Researcher: The target is an HPr domain-containing protein from Eubacteriales: MITKKMFSTINEIQQIQRLASVCPEPVGIHSEDGSIIIDAKSYIGMYAIDFRRPVCIVTESKEFHEAIRDIGKTITD

The starting binder is an antibody Fv: VH: EVQLVQSGAEVKKPGESLKISCKGSGYTFTDYVIGWVRQMPGKGLEWMGIIELSNSETRYSPSFQGQVTISADKSITTAYLQWSSLKASDTAMYYCARDLDPIPPIILALWGQGTLVTVSS VL: DIVMTQTPLSSPVTLGQPASISCRSSQSDPDDLYDGVVSWLQQRPGQPPRLLIYEVSNRASGVPDRFSGSGAGTDFTLKISRVEAEDVGVYYCMQSGQFPFTFGGGTKVEIK

Modelled complex:
Amino acid sequence: MITKKMFSTINEIQQIQRLASVCPEPVGIHSEDGSIIIDAKSYIGMYAIDFRRPVCIVTESKEFHEAIRDIGKTITD
Amino acid sequence: EVQLVQSGAEVKKPGESLKISCKGSGYTFTDYVIGWVRQMPGKGLEWMGIIELSNSETRYSPSFQGQVTISADKSITTAYLQWSSLKASDTAMYYCARDLDPIPPIILALWGQGTLVTVSS
Amino acid sequence: DIVMTQTPLSSPVTLGQPASISCRSSQSDPDDLYDGVVSWLQQRPGQPPRLLIYEVSNRASGVPDRFSGSGAGTDFTLKISRVEAEDVGVYYCMQSGQFPFTFGGGTKVEIK
């Protein structure tokens, strides 16, 4: 299950990571072109992603996708 | 009390190995990162690298990559900085520091007291 | 690597007068939302560094309100509104927005 997002603030990224830290399922973040795949719970991993471009949030957790619905802008194309 | 306590001062000769320690207490050790910072005598601060304690992943400054090893023992809430073969140019004060919050971005906030390492013939 | 350039190198200040320390980053990476992660540290003589300001302008716990930070883009400033004797030391800016993390060269504040 994948949600594509565009974030504009550090606070939005921090909200994603706070939710990921309490999510029992794995939560991945993929760069737009898929070349970088990180664990959303990883400090070092979060520095590898260019958040000025859209990213893909990848997790089996339907609850997580619902929780992030209003964080950042969802990209539908 | 939340604190980082570093191991005591060291006097070494070139070519010797050394492992210095940084013990965290008063908080959940694995929630945070520990960074290491060098200060050569009379000089400024230099970031050496970090360890993410939940997964033991490390990131080094290019200037220190291959020169030191950063590690940790979670069971005793201790991070380490290690040299396999010391040089006289390793003479410095070494600080460990913990990030401010258990969430990125990493901000070095809680600092140990420092470990003076002296390497001379 | 981002170079953090501090000025002045030394700032002798009359007790009770303001001090201002400047830090300039060699670049702002528009592709990284962490580009505003700039901290200011104080190192008193013989002591470890102490966090004063994080994320440009946020005062760390226990730091007096005479310390303030500001900045945007590549230019950052630490101000001490009224310098006290306990403020003597070396001040460092630091960026931790991208690896490797880098420090400014330091600014020595002293009472003249």

How does it sit, numbering each chain sequentially?

Modeller: All structures and binding effects here are computed, not measured. The site centres on the target's helical Tyr43, Ile44 and Tyr47. CDR-H3 contacts both tyrosines and reaches target Gln14, Gln17 and Arg18. VH Glu52 hydrogen-bonds to target Ser42 and the adjoining backbone, CDR-L3 meets target Tyr47, and CDR-L1 lies against target loops around Ser8 and Arg52.

Researcher: In CDR-H3, VH Asp101 makes a backbone hydrogen bond to target Tyr43. Would D101N make the binder better?

Modeller: Probably not; predicted binding looks unchanged. Asparagine keeps the bond, which presumably needs no side-chain charge.

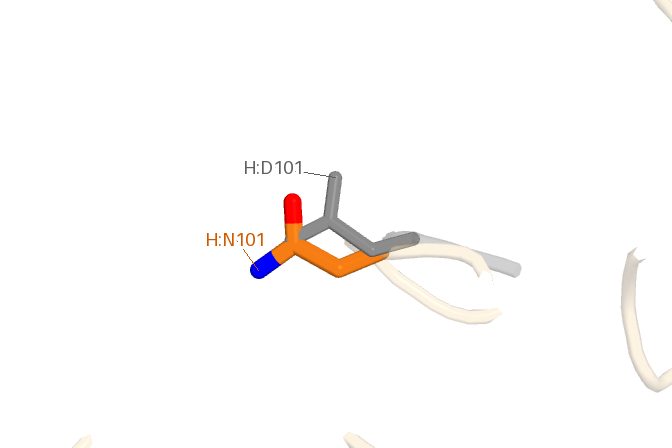
VH D101N, with the old side chain gray and the new orange; target residues, blue in other close-ups, are too distant to appear. These views use one predicted model apiece and draw its polar contacts as dashes; the text follows the consensus of the predictions, so the two can differ.

Researcher: VH Pro102 also bonds to target Tyr43 through its backbone. Weaker or stronger: the binder with P102W?

Modeller: Weaker, by prediction. Tryptophan keeps the bond and reaches target Ser21, but that may not repay the loss of proline's rigidity.

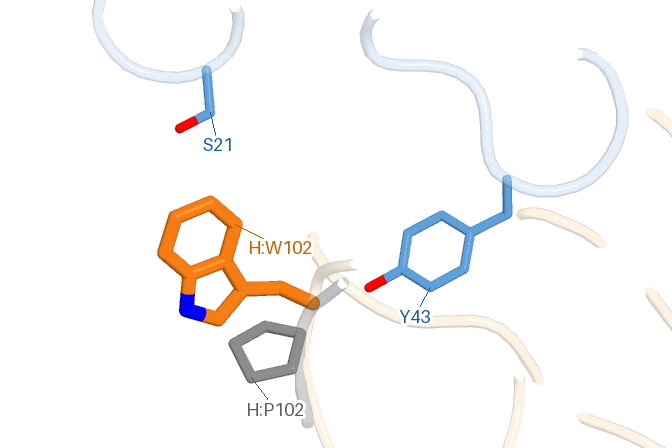
VH P102W with target Ser21 and Tyr43.

Researcher: VH Ile103 rests against target Gln14, Gln17 and Arg18, its backbone bonding to Tyr43. Which way, if any, does I103M move binding?

Modeller: No change is predicted. Methionine keeps those contacts except Gln17, while VH Asp99 and Asp101 lose their bonds to target Tyr43. Another nonpolar side chain seems adequate here.

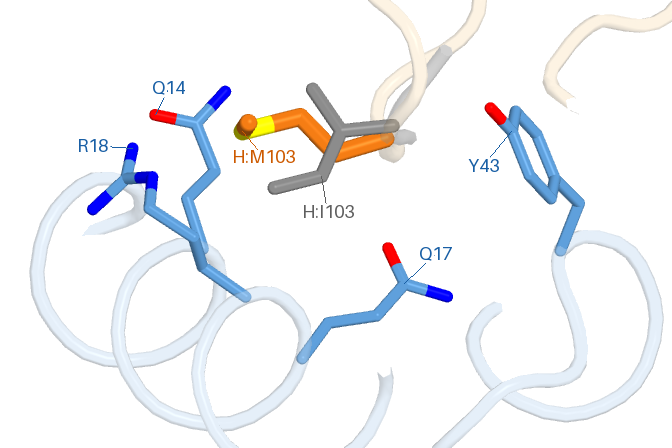
VH I103M with target Gln14, Gln17, Arg18 and Tyr43.

Researcher: In CDR-L1, VL Leu33 touches target Phe7, Ser8, Thr9, Ile13 and Phe51. Does binding rise after L33P?

Modeller: Yes, predicted binding rises, making this the current lead. Proline keeps all but Phe7, and VH Pro105 now meets target Ile10. The ring may steady CDR-L1 while still offering a nonpolar surface.

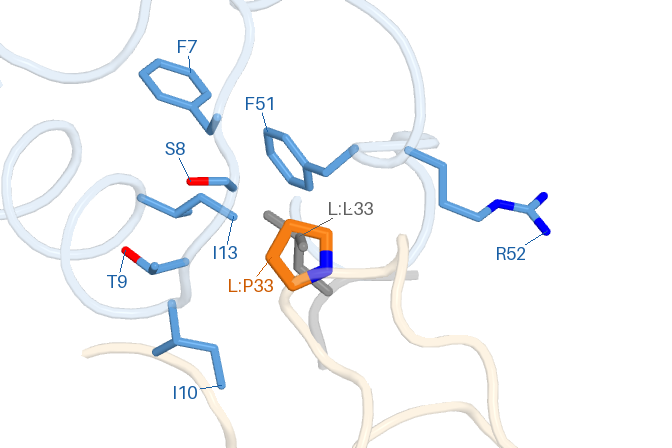
VL L33P with target Phe7, Ser8, Thr9, Ile13 and Phe51.

Researcher: VH Ile103 now contacts target Gln14, Arg18 and Tyr43. Is I103L an improvement?

Modeller: No; modelled binding is neither better nor worse. Leucine keeps the same partners, so the branching probably matters little, although two nearby contacts disappear.

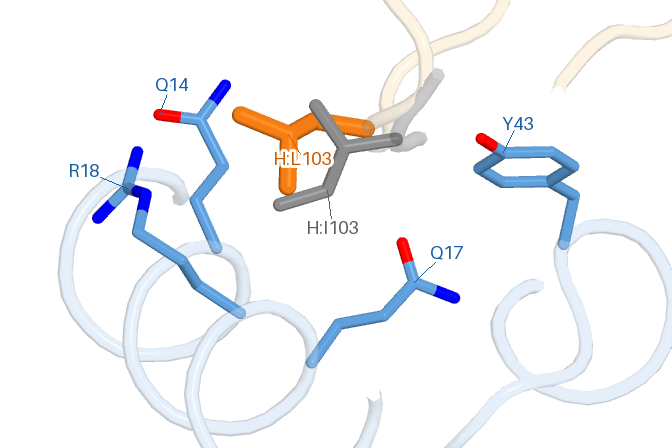
VH I103L with target Gln14, Gln17, Arg18 and Tyr43.

Researcher: In CDR-H2, VH Asn55 grazes target Ser42. Would N55S make the binder better?

Modeller: Probably not; it looks unchanged in the prediction. Serine has no lasting target contact, and VH Glu57 picks up target Ile44. The position appears peripheral.

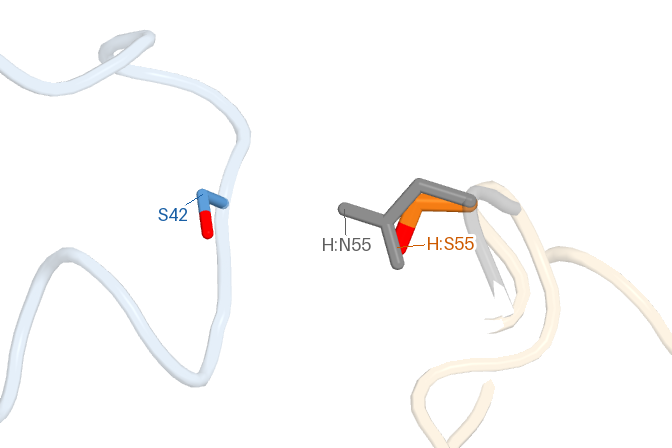
VH N55S with target Ser42.

Researcher: VH Ile106, in CDR-H3, lies against target Tyr43 and Tyr47, with a backbone bond to the latter. Weaker or stronger with I106V?

Modeller: Neither, as computed. Valine, also branched and nonpolar, keeps those contacts and seems large enough, though VH Asp31 and Pro102 lose backbone bonds to target Tyr43.

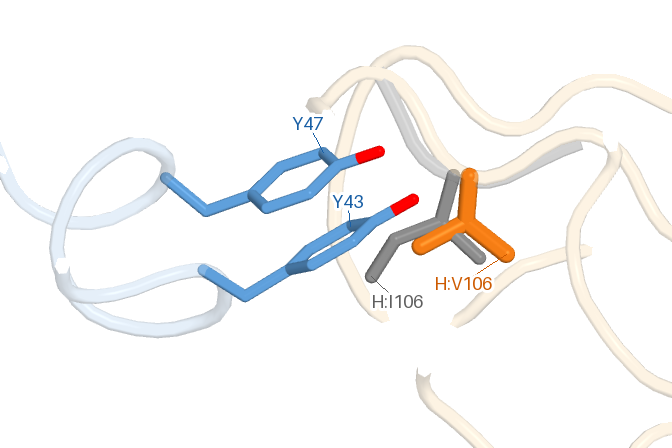
VH I106V with target Tyr43 and Tyr47.

Researcher: VL Asp32, in CDR-L1, sits against target Arg52. In which direction, if any, does D32Q shift binding?

Modeller: Downward: predicted binding deteriorates sharply. Glutamine only brushes that arginine, and the losses include VL Asp29's salt bridge to it and VL Pro33's contact with target Ser8. The negative charge probably helps hold the loop beside the positive arginine.

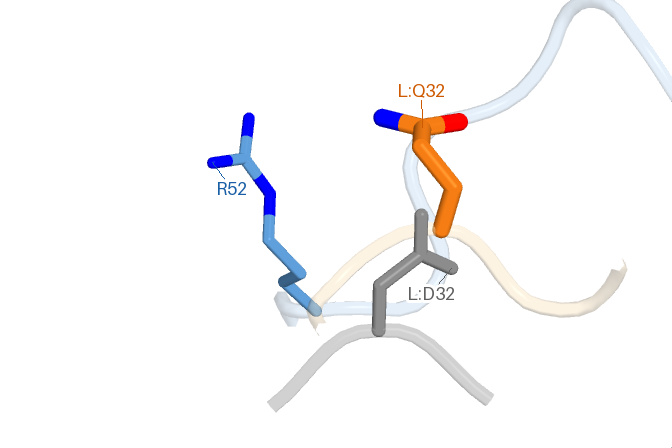
VL D32Q with target Arg52.

Researcher: In CDR-H3, VH Pro104 touches target Gln17, Tyr43 and Met46, and its backbone bonds to Gln14. Does binding rise after P104V?

Modeller: Yes, it is predicted to rise, and this mutation joins VL L33P in the current lead. Valine's backbone bonds to both target glutamines, and it nestles against Gln17, Met46 and Tyr47. VL Tyr34 gains a bond to target Met46's backbone, while VH Asp99 loses its bond to target Tyr43. Valine has the backbone NH that proline lacks, which may explain the gain.

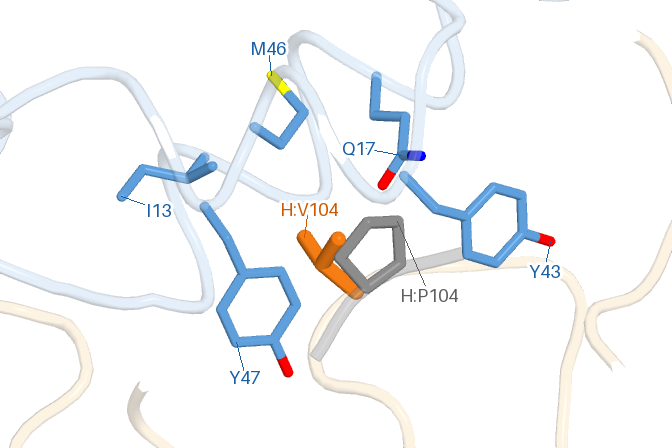
VH P104V with target Ile13, Gln17, Tyr43, Met46 and Tyr47.

Researcher: Its neighbour VH Pro105 leans on target Ile10. Does P105A improve binding?

Modeller: No; it is predicted to be neither better nor worse. Alanine merely skims target Ile10, Gln14 and Tyr47, but a new hydrogen bond from VL Glu55 to target Gln14 may compensate.

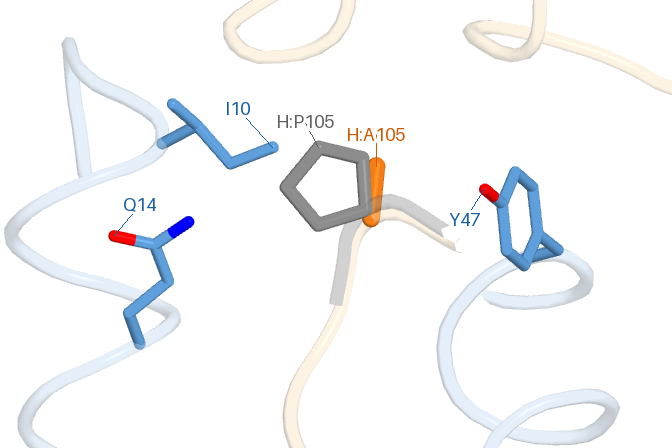
VH P105A with target Ile10, Gln14 and Tyr47.

Researcher: VL Pro33 contacts target Ser8, Thr9, Ile13 and Phe51. Would P33K make the binder better?

Modeller: Probably not; the prediction looks worse. Lysine lies against target Tyr47 and Ile49 instead, and VL Asp29 and Asp32 both let go of target Arg52. A flexible, positive side chain probably suits this partly nonpolar patch poorly and unsettles the loop.

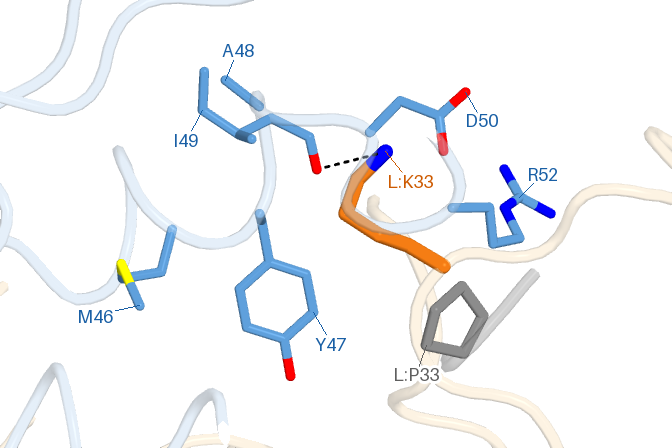
VL P33K, with the old binder overlaid on the new pose, near target Tyr47, Ile49 and Arg52.

Researcher: VH Asn55 still just reaches target Ser42. Weaker or stronger with N55S on the current lead?

Modeller: Neither, by prediction. As in the earlier trial, serine makes no steady contact and VH Glu57 meets target Ile44, again suggesting a tolerant position.

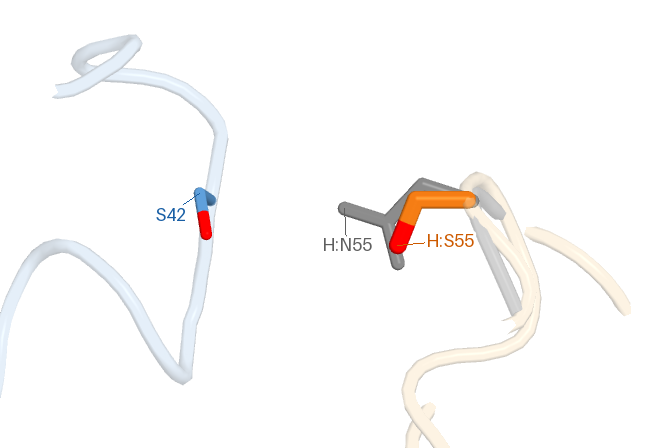
VH N55S beside target Ser42.

Researcher: VH Asp99, in CDR-H3, now only grazes target Tyr43. Which way, if any, does D99N move binding?

Modeller: Upward: predicted binding improves, and the current lead takes on this mutation. Asparagine touches that tyrosine just as lightly, so contacts do not explain the gain. A neutral amide may cost less to shield from water.

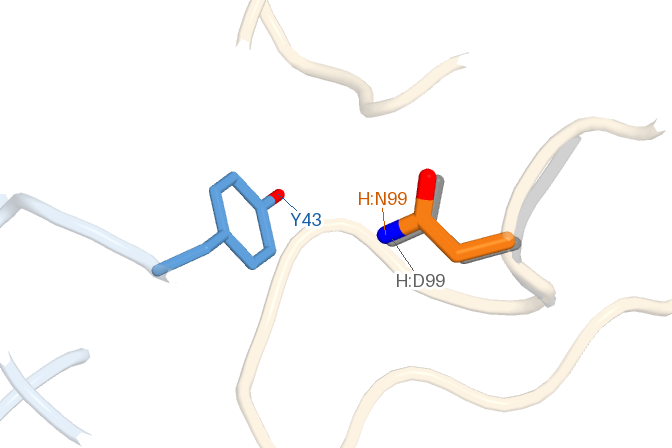
VH D99N with target Tyr43.

Researcher: VH Pro105 remains against target Ile10. Does binding rise after P105V?

Modeller: No, computed binding falls. Valine keeps that contact and VH Val104 gains others, but VH Ile103 pulls away from target Gln14, Gln17 and Arg18. A branched side chain here may distort the loop.

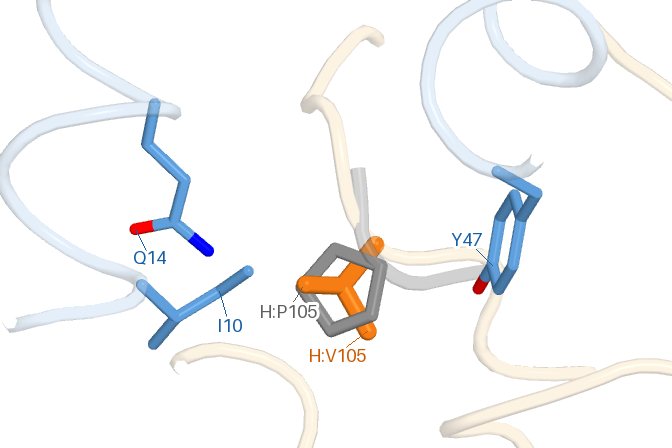
VH P105V with target Ile10, Gln14 and Tyr47.

Researcher: At that same contact with target Ile10, is VH P105W an improvement?

Modeller: No, a large predicted regression. Tryptophan reaches target Ile10, Gln14 and Tyr47, but VH Val104 loses its backbone bond to target Gln14 and its contact with Tyr43. With alanine tolerated and valine worse, space here seems limited.

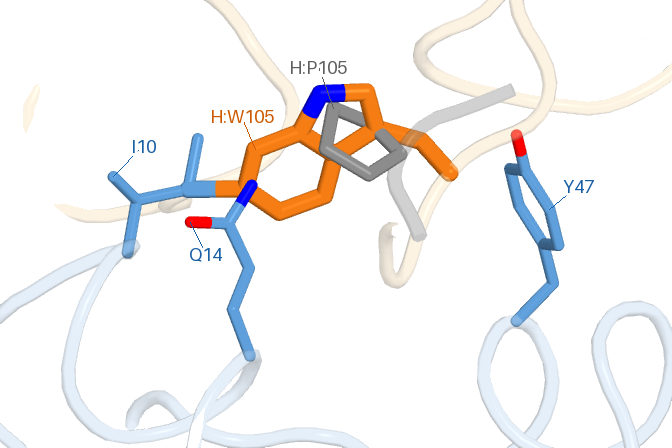
VH P105W with target Ile10, Gln14 and Tyr47.

Researcher: Which design ranks highest overall?

Modeller: The one combining VL L33P, VH P104V and VH D99N. Its interface is confidently modelled, and it is predicted to bind far better than the start: VH: EVQLVQSGAEVKKPGESLKISCKGSGYTFTDYVIGWVRQMPGKGLEWMGIIELSNSETRYSPSFQGQVTISADKSITTAYLQWSSLKASDTAMYYCARNLDPIVPIILALWGQGTLVTVSS VL: DIVMTQTPLSSPVTLGQPASISCRSSQSDPDDPYDGVVSWLQQRPGQPPRLLIYEVSNRASGVPDRFSGSGAGTDFTLKISRVEAEDVGVYYCMQSGQFPFTFGGGTKVEIK

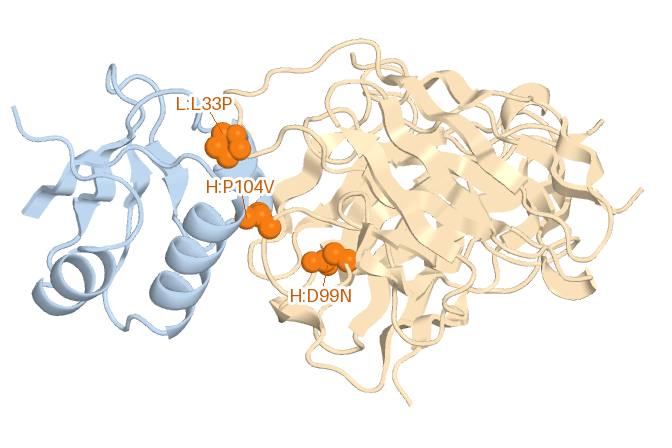
The final complex, target pale blue and binder pale orange, with side chains that differ from the start as orange spheres.

Researcher: What does this target want from a binder?

Modeller: The predictions favor nonpolar and aromatic side chains around target Tyr43, Ile44 and Tyr47, with hydrogen bonds from VH Glu52 and the CDR-H3 backbone. In VH, they favor valine over proline at 104 and, alongside it, neutral asparagine at 99. Position 105 suits compact proline or alanine, 103 accepts isoleucine, leucine or methionine, and 106 takes isoleucine or valine. In VL, they favor proline at 33 against target Ile13 and Phe51, with aspartates at 29 and 32 facing target Arg52.

They argue against valine or tryptophan at VH 105, tryptophan at VH 102, glutamine at VL 32 and lysine at VL 33. Reaching more of the target seems to help little when it disturbs the surrounding loop.